Q: A phenylalanine sits on a helix in the middle of this site, on a DUF4145 domain-containing protein from Gammaproteobacteria. The binder is a nanobody, numbered sequentially along its chain.

The target: MKSVNVSSILLQESDLGKVIHTQIQIEHLINDYLASALEYPEHLKPIGLDYSGKVQLALALGLSSELKKPLGVLGKIRNDFAHNLDTKIDTSYMNNFYDSFPAERKEEFMKVARETNQSWIVESVPWKKVKPEQKFQLLCITLYYWCKFHVESLQQEQKMNKLGRLALKQLDASSK

The starting binder: EVQLVESGGGLVQAGGSLRLSCVASGIDLGDSFIAWYRQPPGNERDWVATILRFVSRYADSVKGRFTVSRDNAKNTLYLQMNSLEPEDTATYYCWDNSQFIWGQGTLVTVSS

Backbone model:
């Protein structure tokens, strides 16, 4: 069950399902970032932050500022779908989302397509010819793993710091 | 049990190239957050590069010279090191974030 990766789920979803599942998964990653970045994260629940509030707090705690725009655009798209279930992923939504990414992230989209086994990638379809819903899917996958990278990076730094302090504590105890 | 085994270290002249390997067992590198670190003689371990799926990042000192990559069929992480400098002399380790483990390291010596 937990072994199903996010890219596989998104490949099989409707436009609404893609937006909802992406935002849920990214909010879980933001929760993990906050839990790792805060001394006493259990005090967040009584504050009752929504998605936007969590993103802003994560940014304040050191999450890369390059994530601000794409996370914000995703939140707006999700809100639009929540208010009107007839909303569709069209060229306008795709362009706004695409333009929210830094240039170097845009260069990785075809790499994401290859790594997620997209059948259309082997037909040499140029990016301009990729359908808006497929582009949207690639942007979602890219944003998810980009966020996951930042969460794992913070957790790695903290694990390394804990190991260093534990070693000092053990060395100190041995000298006594 | 999880193991990481580095190899490919050795003596190389400045300006040369070397490729390190980190073979994993007990974990799937295809979905792992895996990093390269290095420890210069008499110094602390320094971060070099990290990969998670298609996302990779590099320390400023190695950007443009080092490339991290992965062969999922062999469950092996690579570090391609080009334009090597004497400052790159260190023992190189791979690190798995999920299991909190290091490999045993492989020594790289860059002579001037």
């Amino acid at each position: 069950m937990k072994s199903v990766n996010v890219s596989s789920i998104l490949l099989q979803e409707s436009d609404l399902g893609k937006v909802i599942h992406t935002q849920i998964q990214i909010e879980h990653l933001i929760n993990d970032y906050l839990a790792s970045a805060l001394e006493y994260p259990e005090h967040l629940k009584p504050i009752g932050l929504d998605y936007s509030g969590k993103v802003q707090l994560a940014l304040a705690l050191g999450l890369s500022s390059e994530l601000k725009k794409p996370l914000g655009v995703l939140g707006k798209i999700r809100n639009d779908f929540a208010h009107n279930l007839d909303t569709k992923i069209d060229t306008s939504y795709m362009n706004n989302f695409y333009d929210s990414f830094p240039a170097e992230r845009k260069e990785e989209f075809m790499k994401v397509a290859r790594e997620t086994n997209q059948s259309w990638i082997v037909e040499s379809v140029p990016w301009k010819k990729v359908k808006p819903e497929q582009k949207f899917q690639l942007l979602c996958i890219t944003l998810y793993y980009w966020c996951k990278f930042h969460v794992e990076s913070l957790q790695q730094e903290q694990k390394m710091n804990k190991l260093g302090r534990l070693a000092l504590k053990q060395l100190d105890a041995s000298s006594k | 049990e999880v193991q990481l085994v580095e190899s490919g270290g050795g003596l190389v002249q400045a300006g040369g190239s070397l490729r390190l390997s980190c073979v994993a067992s007990g974990i799937d590198l295809g979905d792992s957050f895996i990093a390269w670190y290095r420890q210069p003689p008499g110094n602390e371990r320094d971060w070099v590069a990290t990969i998670l799926r298609f996302v990779s990042r590099y320390a400023d000192s190695v950007k443009g010279r080092f490339t991290v990559s992965r062969d999922n069929a062999k469950n092996t992480l690579y570090l391609q090191m080009n334009s090597l400098e004497p400052e790159d002399t260190a023992t190189y380790y791979c690190w798995d974030n999920s299991q909190f483990i290091w490999g045993q390291g492989t020594l790289v010596t860059v002579s001037s």

How do they meet?

A: The binder's CDR2 loop covers that phenylalanine, target F149, and nearby Y145, while CDR3 reaches target Q156, K159 and M160. All structures and outcomes here come from computation, with no experiment behind them. Each candidate carries swaps in the binder and is compared with the reference, the best design so far.

Q: What does V55W do in CDR2?

A: It is predicted to bind better and becomes the reference. Valine lies against target Y145, W146 and F149. Tryptophan keeps Y145 and F149 and adds a hydrogen bond to target E108, which valine cannot make. Binder R57 also stops crowding the like-charged target R105, which may help.

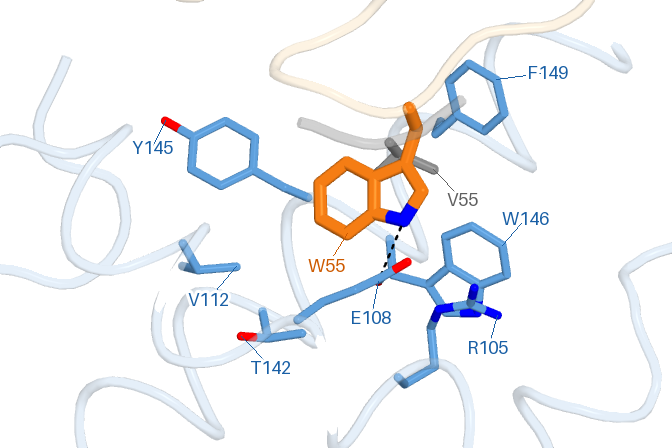
V55W near target E108, Y145 and F149, with the old side chain gray, the new one orange and target residues blue. These views use one predicted model apiece and draw its polar contacts as dashes; the text goes by what most predictions agree on, which may be fewer bonds.

Q: And D31F with F33Y, in CDR1?

A: Computed binding drops sharply. Phenylalanine 31 touches target N5 and Y145 but forfeits aspartate's hydrogen bond to Y145. Tyrosine 33 keeps the old packing and adds hydrogen bonds to target Q156 and the S153 backbone. The lost bond may matter, but the swaps cannot be separated.

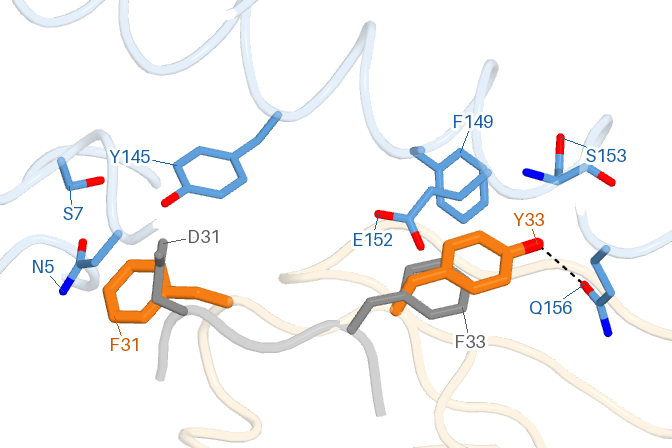
D31F and F33Y near target N5, Y145, S153 and Q156.

Q: What about F33K, R53H, F54I and W55E together?

A: This candidate ranks far lower, and the model cannot place it reliably. Charges replace the rings at 33 and 55 that cover target F149, plausibly a poor match, though no single swap can be blamed.

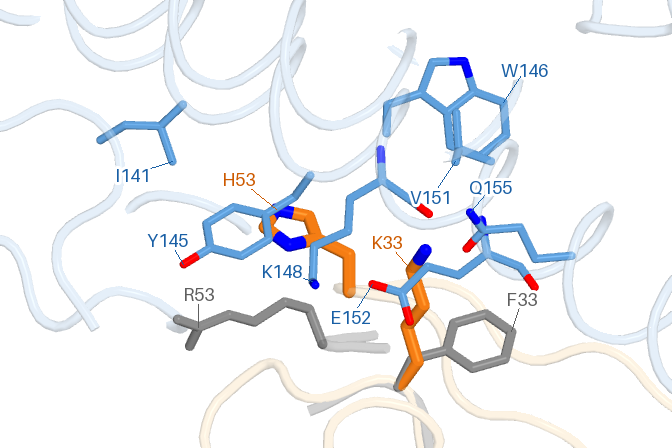
F33K and R53H laid onto the reference pose, near target Y145, K148 and E152.

Q: How does F33L fare with S56T, in CDR2?

A: It ranks higher, and both swaps carry forward. Leucine keeps target E152 and S153 while giving up phenylalanine's contacts with F149 and Q156. Either residue at 56 only grazes F149. The contacts do not explain the gain.

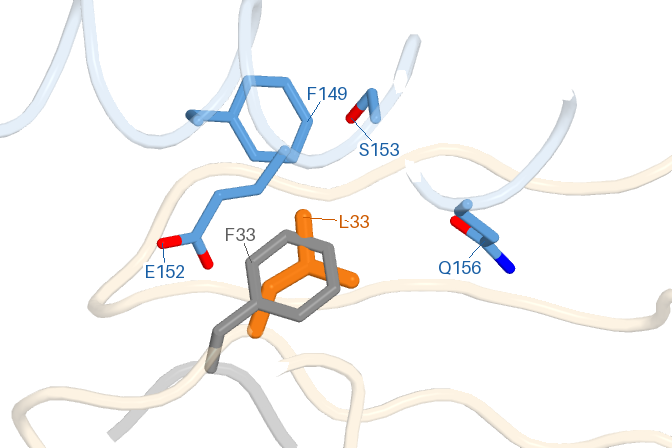
F33L near target F149, E152, S153 and Q156.

Q: What happens with R57K, in CDR2?

A: The model finds it less likely to bind. Lysine still rests on target F149 and adds a salt bridge to E157, but binder W95 loses target M160, and binder N97 a hydrogen bond to target K159. Those CDR3 losses may outweigh the bridge.

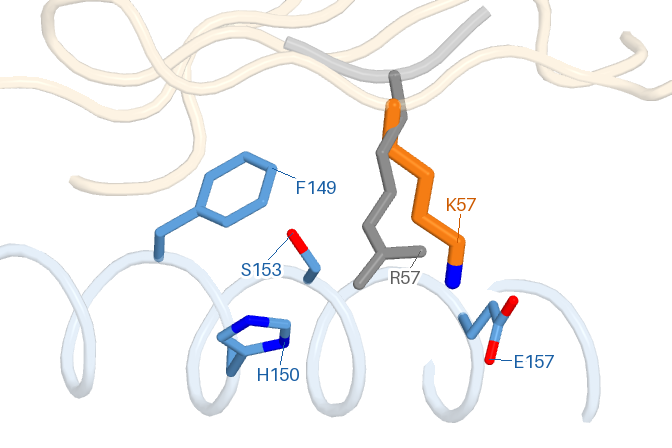
R57K near target F149 and E157.

Q: Take D31E, F54I and W55F, plus F100D in CDR3.

A: Computed binding goes up, making this the reference. Glutamate 31 keeps the hydrogen bond to target Y145 and reaches N5. Isoleucine 54 covers target E108, K111, V112 and E115, as phenylalanine did. Phenylalanine 55 trades target E108 and V112 for R105, staying against Y145, W146 and F149. Aspartate 100 leaves target L163 and only brushes K159. The credit belongs to the set.

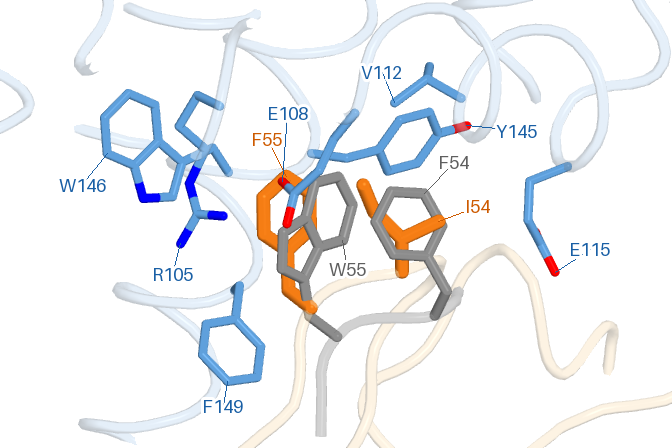
W55F and F54I near target R105, V112, Y145 and F149.

Q: What of F55M with W95E, in CDR3?

A: The pair is predicted to bind worse. Methionine holds the target's aromatic cluster but loses R105. Glutamate replaces tryptophan's broad contact across target Q156, K159 and M160 with a salt bridge to K159, perhaps too little in return.

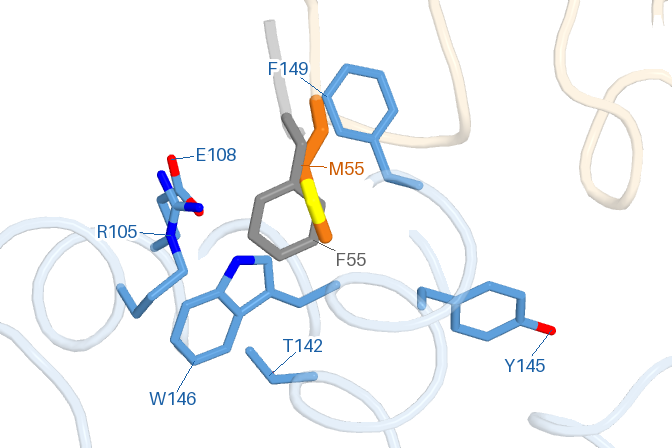
F55M near target R105, Y145, W146 and F149.

Q: And S32R in CDR1 with L52M in CDR2?

A: Together they rank much lower. Serine skims target E152, whereas arginine finds no lasting partner. Methionine keeps leucine's contacts with target K148 and F149 and adds E152. Binder L33 and N72 lose hydrogen bonds to target E152 and E115, suggesting a disturbed fit.

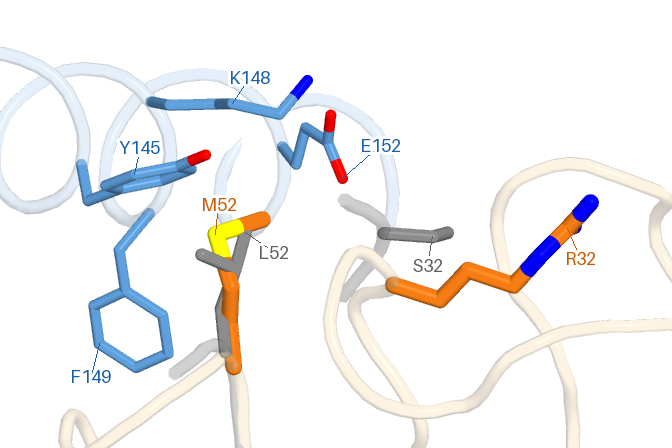
S32R and L52M near target K148, F149 and E152.

Q: How about L33P and F55A?

A: Binding is far less likely, by the model, and no dependable pose emerges. Proline may distort the backbone where L33 hydrogen-bonds to target E152, and alanine is probably too small to span target Y145, W146 and F149.

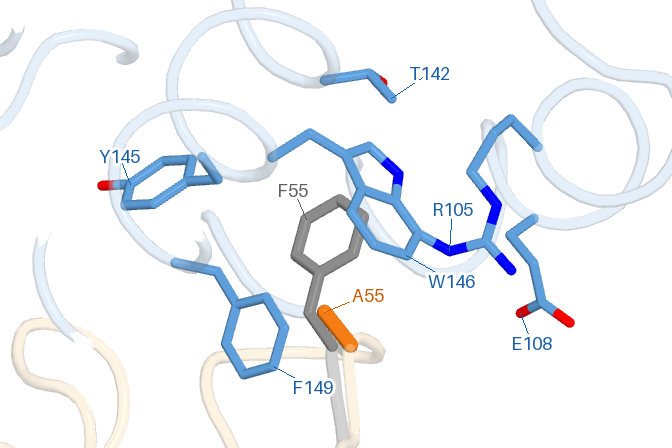
F55A near target Y145, W146 and F149.

Q: What comes of G30E in CDR1 with L52K, F55G and T56V?

A: Computed binding falls steeply, leaving the placement uncertain. Positions 30 and 56 have little target contact to lose. Likelier causes are removing the ring at 55 and putting a positive charge beside target K148, though neither is isolated.

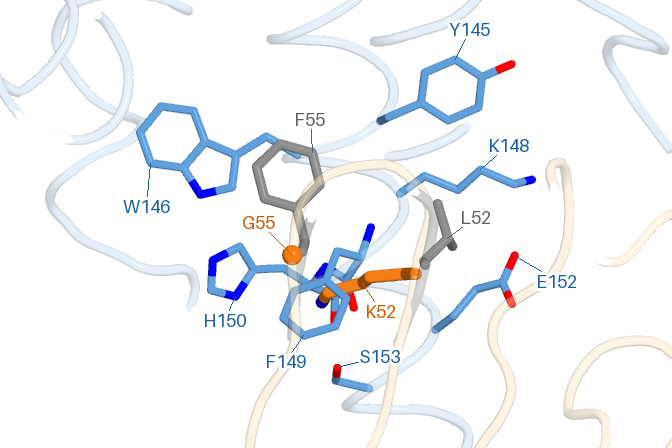
F55G and L52K laid onto the reference pose, near target Y145, K148 and F149.

Q: What does L52N do alone?

A: It is predicted to bind much worse. Asparagine keeps target F149 but loses K148, and the binder shifts, taking its E31 away from target Y145. Leucine's nonpolar surface probably suits the ring of F149 and the hydrocarbon stem of K148 better than an amide does.

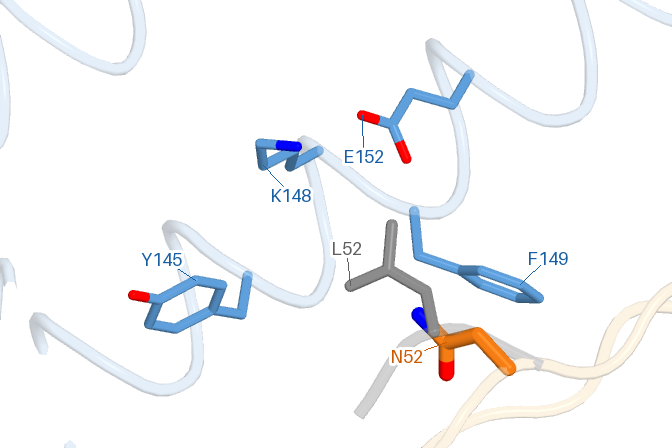
L52N near target K148 and F149.

Q: And E31K?

A: That ranks lower. Glutamate touches target N5 and hydrogen-bonds to Y145; lysine does neither, only grazing K148 and E152. An acid here seems better suited to pairing with the tyrosine hydroxyl.

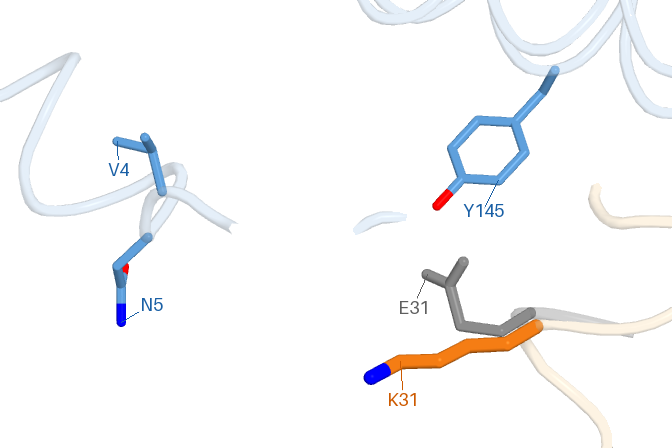
E31K near target V4, N5 and Y145.

Q: What about L52Q?

A: Computed binding goes down. Like asparagine, glutamine keeps target F149 without K148, and binder E31 again loses target Y145. Both amides point to a preference for leucine's nonpolar shape.

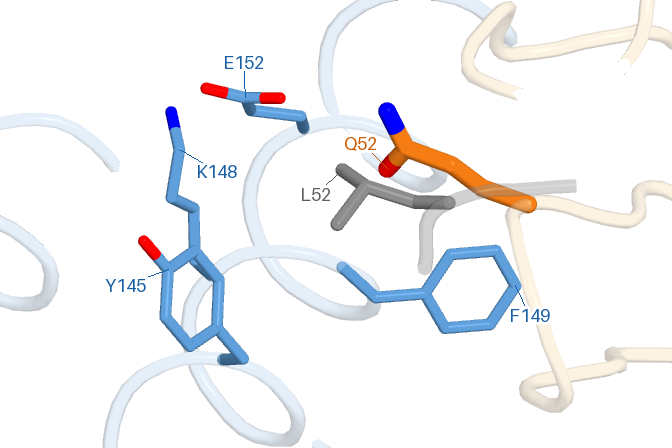
L52Q near target K148 and F149.

Q: How do L52I, F55G, W95E and D100N fare?

A: They rank far lower, without a trustworthy pose. Glycine removes the ring facing target Y145, W146 and F149, and glutamate replaces the ring on target M160. Those losses could suffice, so little is learned about isoleucine 52 or asparagine 100.

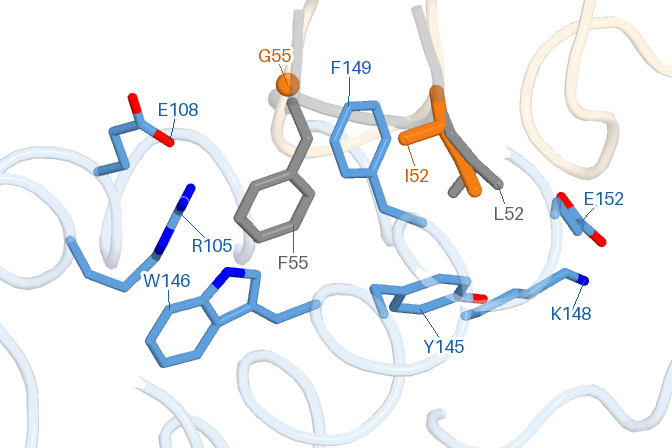
F55G and L52I near target Y145, W146, K148 and F149.

Q: What happens with T56S?

A: Computed binding is essentially unchanged, and the reference keeps threonine. Both residues only skim target F149. This suggests F33L drove the earlier gain alongside S56T, although the surrounding sequence has since changed.

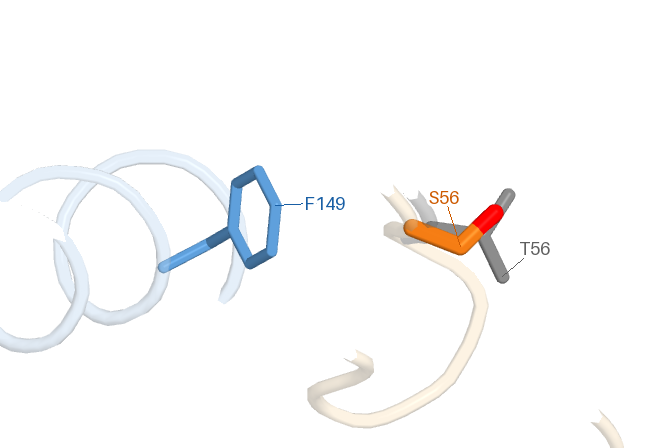
T56S beside target F149.

Q: And A35M in CDR1 with N97E in CDR3?

A: The model rates binding much less likely. Methionine presses on target Q156, which alanine hardly reaches, and binder Y37 loses its hydrogen bond there. Glutamate 97 also touches Q156 but drops asparagine's hydrogen bonds to target E152, Q155 and K159. Crowding or repulsion from E152 could contribute.

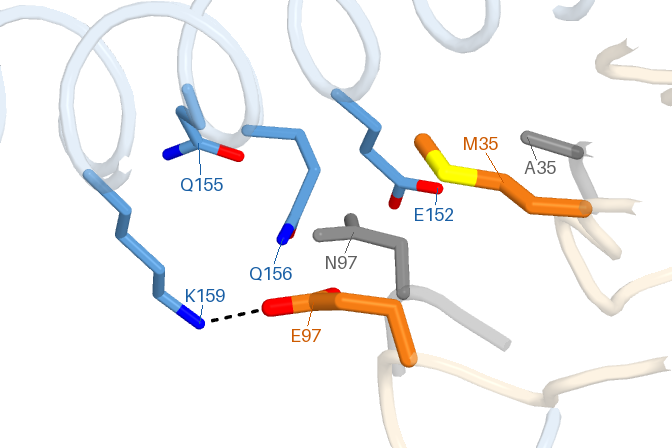
A35M and N97E near target E152, Q155, Q156 and K159.

Q: Which design comes out best overall?

A: The one carrying D31E, F33L, F54I, V55F, S56T and F100D. It is predicted to bind far better than the start, with a confidently modelled interface.

Its sequence: EVQLVESGGGLVQAGGSLRLSCVASGIDLGESLIAWYRQPPGNERDWVATILRIFTRYADSVKGRFTVSRDNAKNTLYLQMNSLEPEDTATYYCWDNSQDIWGQGTLVTVSS

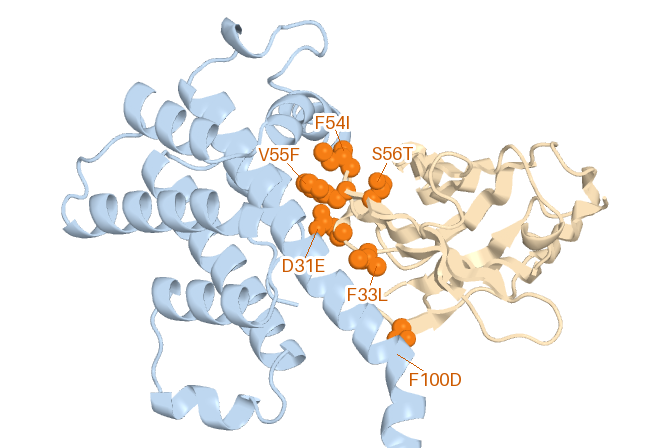
The final complex, with the target pale blue, the binder pale orange and side chains differing from the start as orange spheres.

Q: What does this target want from a binder?

A: The predictions favor nonpolar cover around target F149: leucine at binder 33 and 52, and an aromatic ring at 55 that also meets target Y145 and W146. Binder I54 extends that cover to target V112, and W95 to target M160.

Around this core, they favor well-placed polar partners: an acid at binder 31 for target Y145, asparagine at 97 for target E152, Q155 and K159, and arginine over lysine at 57. In the final model, binder R53, R70 and N72 hold target E115, while Y37 and T50 hydrogen-bond to target Q156, though their individual importance is untested. Position 56 accepts serine or threonine.

They disfavor amides at 52, lysine at 31 and, on evidence from combined swaps only, tiny residues at 55 and glutamate at 95 or 97. A new salt bridge is no assurance of better computed binding when packing is lost elsewhere.